Student: The target is large ribosomal subunit protein uL24, from bacteria: MRTMKIKTGDRVEVLAGKDRGKSGKVIQTFPPERRVVVEGLGRLTRHLRARGNQKGQLVTFWRPVDVSNVALLCPKCGKKTRVGAKTLDTGKRVRVCKKCHETI

The starting binder is a nanobody: QVQLQESGGGLVQPGGSLRLSCIASGRIPGPYIDGWFRQVPGKERTFVSGIFSDSGVTYYVNSVKGRFTISRDRAKNTVYLQMNSLKPEDTAVYYCAAILLDDDYEYWGQGTQVTVSS

Computed backbone of the complex, before any changes:
Amino acid sequence: MRTMKIKTGDRVEVLAGKDRGKSGKVIQTFPPERRVVVEGLGRLTRHLRARGNQKGQLVTFWRPVDVSNVALLCPKCGKKTRVGAKTLDTGKRVRVCKKCHETI
Amino acid sequence: QVQLQESGGGLVQPGGSLRLSCIASGRIPGPYIDGWFRQVPGKERTFVSGIFSDSGVTYYVNSVKGRFTISRDRAKNTVYLQMNSLKPEDTAVYYCAAILLDDDYEYWGQGTQVTVSS
């Protein structure tokens, strides 16, 4: 039910938010949450303040993007597209670009 | 105003399990990360695991992946760290934190001791 068609390695463009219009490679996916991390986007660095004897720390997180807010950049036709799927005669499931209809 | 309190620490044998809880008193303003950190005496506190308050996406340091699970109960304003397959190397004081995403501020708990030994 939670079939997420964006995979690690895909190139995507962000469609909303402060990174709208930017693109990058998906480096991590979170299918149950329907989120992806896009390389170079969503970097979140926090300077944790010193407390008593504990020094301040720098921590970095990558804020995931809702998969509904990204579009695949098709490696075949280069267009922003939705991802379809089909099952080959072997039973293997593959993705297809809904604009050029090539296997992705 | 906002206070975090950890619980669930204790003494456990290698291979055992513990569940840590972090309850927040009061409303944490804005989106945040609930994080667990741990500190061995004489060393700096290190990140263990986190969960985004808005997306629910989870993060783990490699040494705990597959053994630790972070989760939230929003109704109880509580975050949990389920620690399975514990090793002596996991011995530390564990701290929870709520790290604000839209401000430069974080809340910390006081820590709970976890000791893994025979």

Where do they meet?

Tutor: The structures and binding effects are all predictions and may be mistaken. Numbering is sequential along each chain, with no antibody scheme. The site is mostly strands, with arginines among hydrophobic residues. The binder's CDR2 sits by target F30, R35, R63 and P64, and CDR3 by target L44, R46, L48 and R49. Binder I33, in CDR1, and framework F37, F47 and W108 together cover target L48, V59 and F61. The starting design is our current lead.

Student: In the first trial, does D104E bind less well than the current lead?

Tutor: No, it is predicted to bind just as well. In CDR3, D104 only grazes target R46. The longer glutamate forms a salt bridge there, without evident benefit, and is not kept.

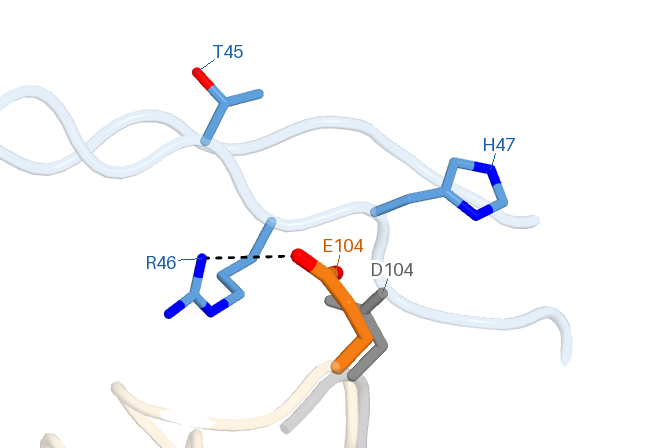
D104E beside target T45, R46 and H47, with the old side chain gray, the new one orange and the target's residues blue. Only one of the repeated predictions is pictured each time, with dashes for its possible hydrogen bonds; some don't hold up in repeat predictions, and the text doesn't count them.

Student: Does Y32H enhance affinity?

Tutor: No, predicted affinity is comparable. Neither ring makes a lasting target contact from this CDR1 position, and the current lead stands.

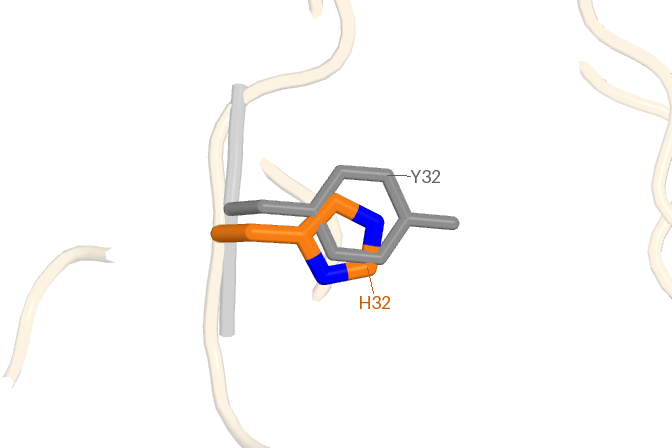
Y32H, with no target residue near enough to draw.

Student: I'm curious whether F52Y/Y59E/L100V/D102R holds the target more firmly.

Tutor: No, far less firmly in the prediction, so it is dropped. In CDR2, F52 rests against target R63 and P64, and Y59 hydrogen-bonds to target W62's backbone. In CDR3, L100 has a backbone hydrogen bond to target R46, while D102 has no steady partner. The variant cannot be placed reliably. Adding arginine near this basic surface may hurt, but no mutation is isolated.

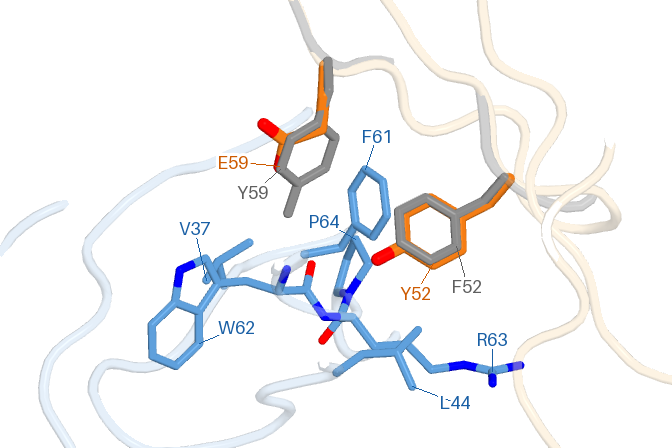
F52Y/Y59E overlaid on the earlier pose, near target F61, W62, R63 and P64.

Student: Is I33R/L101R/D102E harmful or helpful?

Tutor: Very harmful, the predictions suggest, and it is discarded. Binder I33 lies against target F61, and CDR3's L101 against target L44. No dependable pose emerges, but putting charges at those hydrophobic contacts seems a likelier cause than lengthening the unengaged D102.

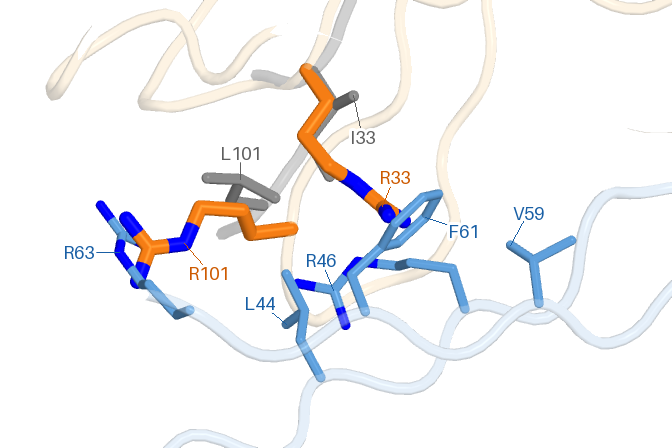
I33R/L101R overlaid on the earlier pose, near target L44, R46 and F61.

Student: Is F52Y/L101W/D102E predicted to improve on the current lead?

Tutor: No, it is a large step backward, and the lead stays. It adds a hydroxyl to the ring by target R63 and P64, and bulk by target L44. Either could disturb packing, though the new arrangement is uncertain. This trial and the previous two all alter binder D102, so that position cannot be cleared either.

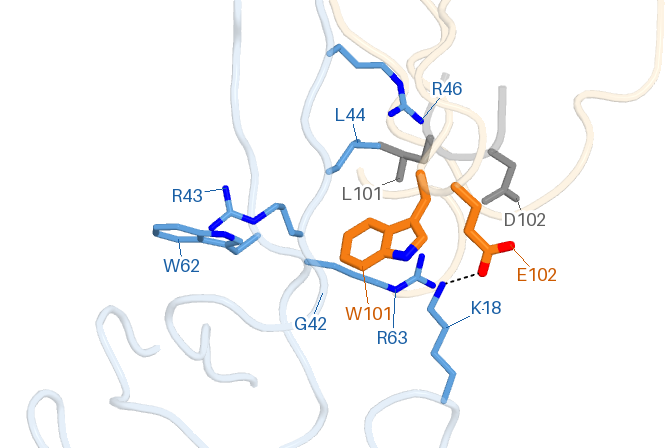
L101W/D102E with target L44, R46, W62 and R63.

Student: Does D54Y bind less well than the current lead?

Tutor: Yes, it is expected to bind far less well, so D54 stays. This CDR2 aspartate forms a salt bridge with target R63, and the variant has no convincing placement. The lost charge probably matters, though tyrosine's bulk could too.

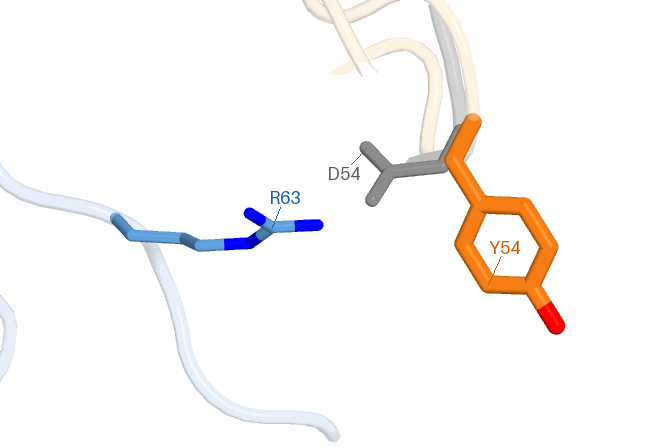
D54Y overlaid on the earlier pose, beside target R63.

Student: Does G56Y/V57E/Y59L/I99W show enhanced affinity?

Tutor: No, computed affinity is diminished, and it is set aside. In CDR2, G56 brushes target E33, V57 nestles among target F30, E33, R35 and P64, and Y59 bonds to target W62. CDR3's I99 fits against target R46, L48 and F61. Crowding, a charge beside E33 or a lost hydrogen bond could be responsible, but there is no trustworthy pose to decide.

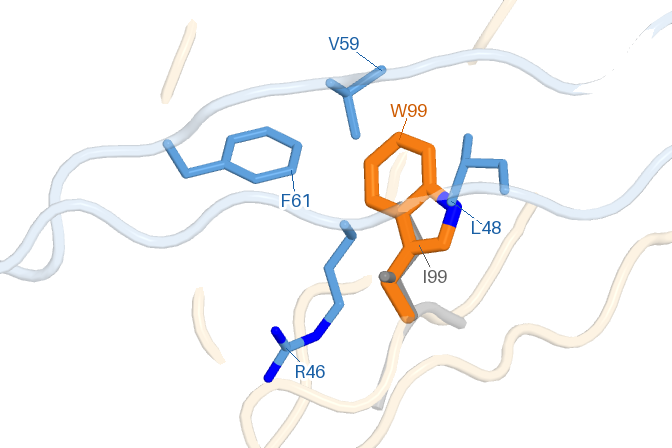
I99W overlaid on the earlier pose, among target R46, L48, V59 and F61.

Student: I wonder whether S55V/V57A/Y105H leaves the target bound more firmly.

Tutor: Yes, more firmly as modelled, and it becomes the current lead. In CDR2, S55 touches target R35, whereas V55 also reaches F30 and P64. The smaller A57 keeps target F30 and P64 but gives up E33 and R35. In CDR3, Y105 skims target R49, whereas H105 makes a backbone hydrogen bond to R46. Elsewhere, binder E44 gains a salt bridge to target K55 and binder T58 a backbone bond to target Q28, while binder I99 leaves target F61. Better hydrophobic coverage is plausible, but the credit cannot be divided.

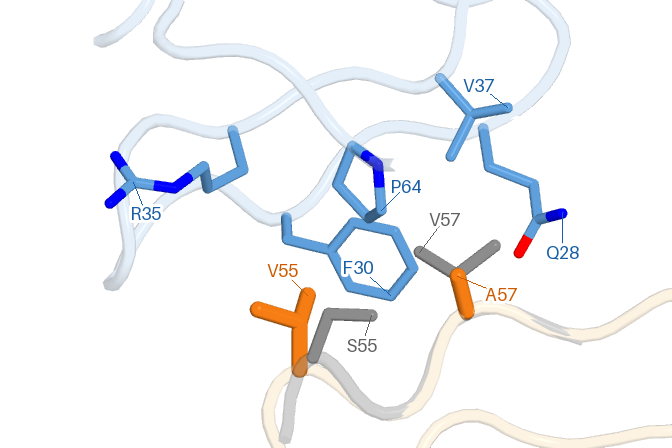
S55V/V57A near target F30, R35 and P64, with the old binder overlaid on the new pose.

Student: On this background, is D104E harmful or helpful?

Tutor: Neither, by prediction, so it is not adopted. Now aspartate has the salt bridge to target R46, and glutamate merely brushes R46 and R49. That bridge seems to count for little.

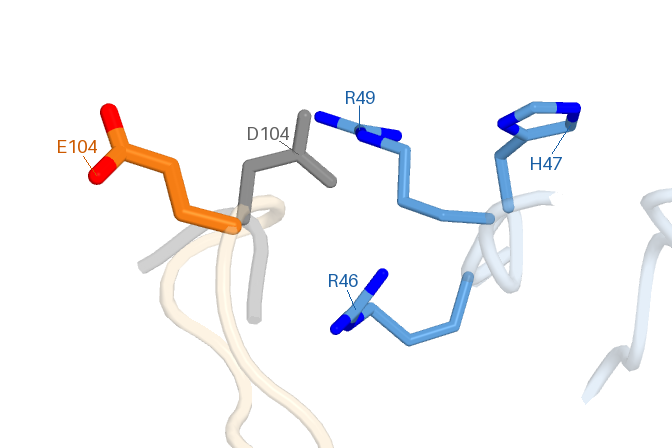
D104E beside target R46, H47 and R49.

Student: Is Y59N predicted to be an improvement?

Tutor: No, roughly equal, and the lead is unchanged. Asparagine keeps tyrosine's contact with target F61 and its bond to W62's backbone. Binder N59 and F52 gain packing against W62, perhaps offset as binder R45 loses a hydrogen bond to target Q54 and binder L101 leaves target L44.

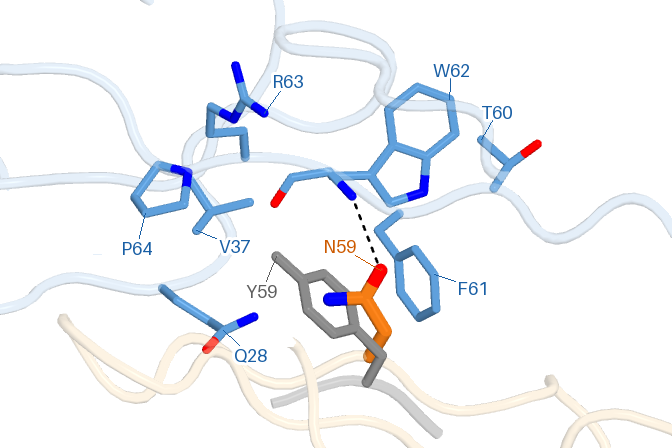
Y59N with target F61, W62 and their neighbours.

Student: Does L100K bind less well?

Tutor: No, just as well in the model, and the lead stands. Both residues make the backbone hydrogen bond to target R46, which may explain why the side chain matters little.

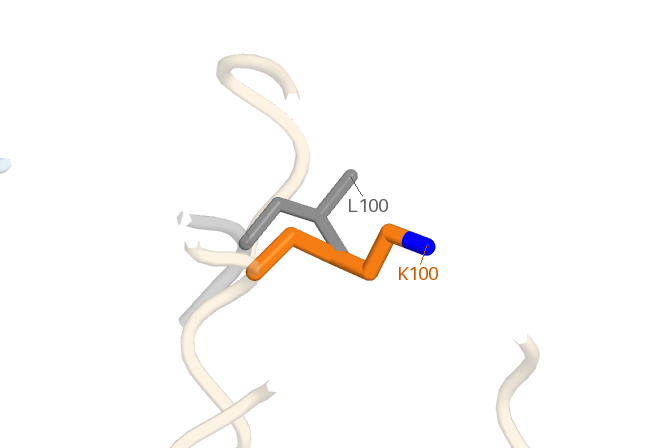
L100K, with no target residue close enough to show.

Student: Does I33V/D103Q/H105Y/E106R enhance affinity?

Tutor: No, predicted affinity is diminished, so it is dropped. Binder V33 still meets target F61, and position 103 still grazes target R46, but Y105 loses the backbone bond to R46. CDR3's R106 keeps glutamate's contacts with target L48 and R49's backbone, yet the salt bridges from binder 104 and 106 to R46 disappear. Reversing a charge among arginines is a reasonable suspect, though unproven.

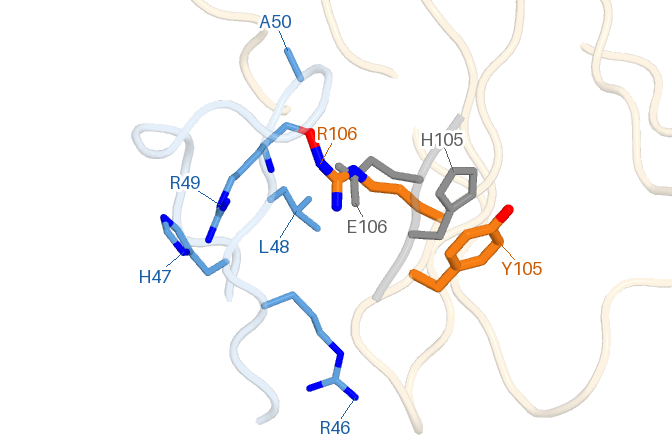
H105Y/E106R near target R46, L48 and R49.

Student: I'm curious whether F52L/G56Y/D104S/E106I binds more firmly.

Tutor: No, it is expected to bind far less firmly, and is rejected. It removes the ring against target R63 and P64, puts bulk at a glycine near target F30, and replaces both acids paired with target R46. Without a reliable pose, any of these could be the cause.

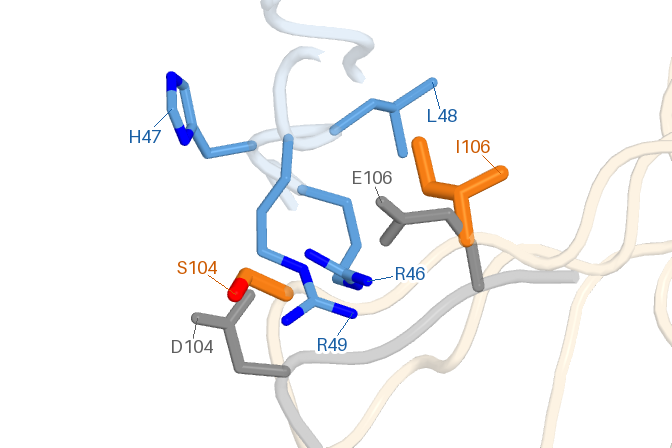
D104S/E106I overlaid on the earlier pose, near target R46, L48 and R49.

Student: Is A57M/D103Q/H105W harmful or helpful?

Tutor: Neither, the predictions suggest, so the lead stays. M57 adds target V37 to alanine's contacts, Q103 remains peripheral, and W105 trades the bond to target R46 for packing against R49. Binder D102 gains a salt bridge to target R63, but binder V55 and T58 lose target F30 and Q28, respectively. Gains and losses may cancel.

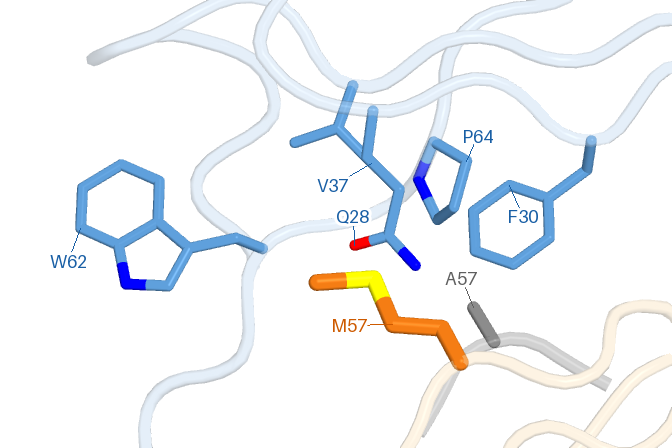
A57M among target F30, V37 and P64.

Student: Is G56R/A57F/T58N/L101F predicted to improve on the current lead?

Tutor: No, it is a large step backward and is discarded. The small G56 and A57 lie by target F30, T58 bonds to target Q28, and L101 meets target L44. Larger residues may crowd these spots, but the variant's placement is too uncertain to tell.

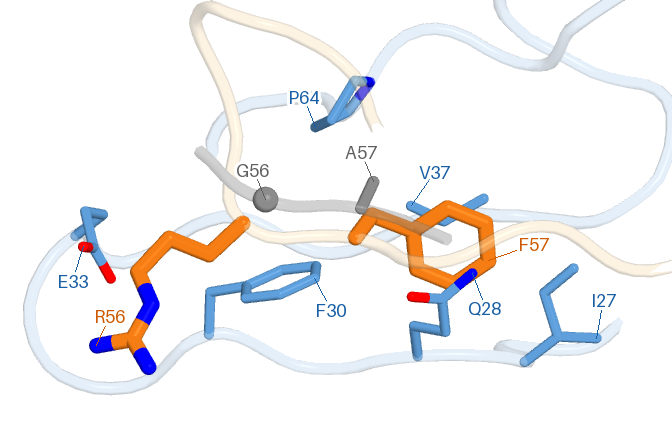
G56R/A57F overlaid on the earlier pose, near target Q28, F30, E33 and P64.

Student: Does Y59N/L100K/D103S/D104E bind less well?

Tutor: No, it is predicted to bind better, and becomes the current lead. N59 keeps the bond to target W62's backbone and shifts its packing from F61 to W62, which binder F52 now touches too. At target R46, K100 loses its backbone bond, S103 stays marginal, and E104 swaps a salt bridge for a backbone bond. These contacts do not clearly explain the gain. Three of the mutations are neutral alone, so D103S or the combination may be responsible.

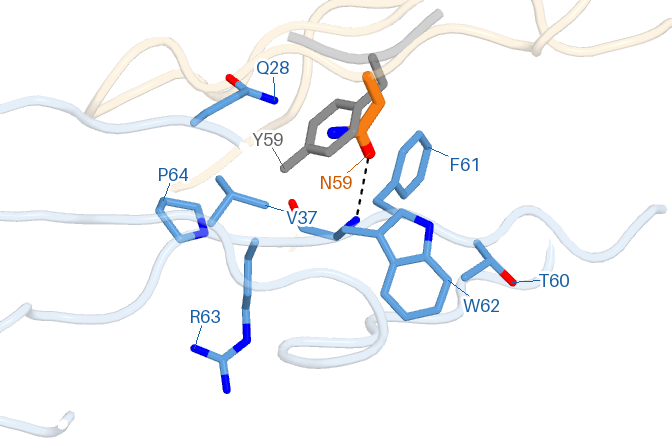
Y59N near target F61, W62 and P64.

Student: Does D34T enhance affinity over the current lead?

Tutor: Yes, computed affinity is enhanced, and the mutation is kept. Neither residue at this CDR1 position steadily touches the target, so contacts offer no explanation. Threonine favors strands and might support the structure next to binder I33, but that is conjecture.

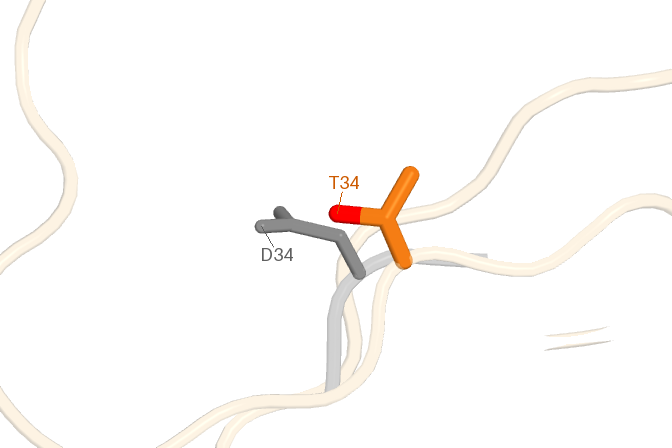
D34T, with no target residue near enough to draw.

Student: Which design is best overall?

Tutor: The one carrying D34T/S55V/V57A/Y59N/L100K/D103S/D104E/Y105H. It is predicted to bind far better than the start, with moderate confidence in its interface: QVQLQESGGGLVQPGGSLRLSCIASGRIPGPYITGWFRQVPGKERTFVSGIFSDVGATNYVNSVKGRFTISRDRAKNTVYLQMNSLKPEDTAVYYCAAIKLDSEHEYWGQGTQVTVSS

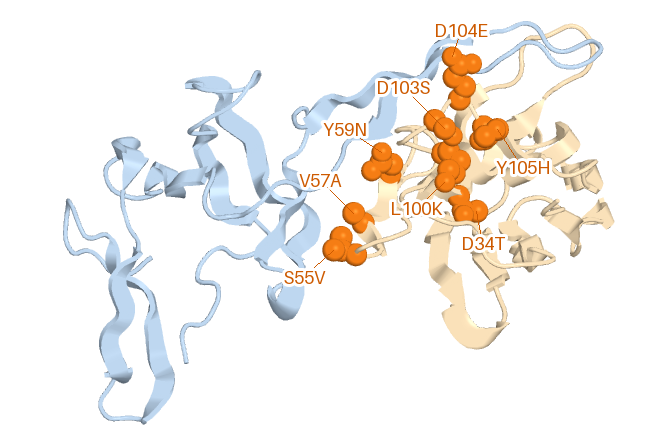
The final complex, with the target pale blue, the binder pale orange and side chains that differ from the start as orange spheres.

Student: What does this target want from a binder?

Tutor: The predictions favor hydrophobic packing flanked by well-placed acids. Binder I33, F37, F47, I99 and W108 cover target L48, V59 and F61, and binder L101 meets target L44. In CDR2, aromatic F52 lies along target W62, R63 and P64, while compact V55 and A57 cover target F30 and P64. Binder 59 suits a side chain that can hydrogen-bond to W62's backbone, and framework Q39 and R45 bond to target Q54.

In the final model, binder D54, E104 and E106 pair with target R35, R49 and R46, respectively. Acid is not favored everywhere, since threonine does better than aspartate at binder 34.

The predictions argue most directly against D54Y. More tentatively, because the mutations come in groups, they disfavor replacing binder F52 or E106, putting charges at 33 or 101, and adding bulk at 56, 99 or 101.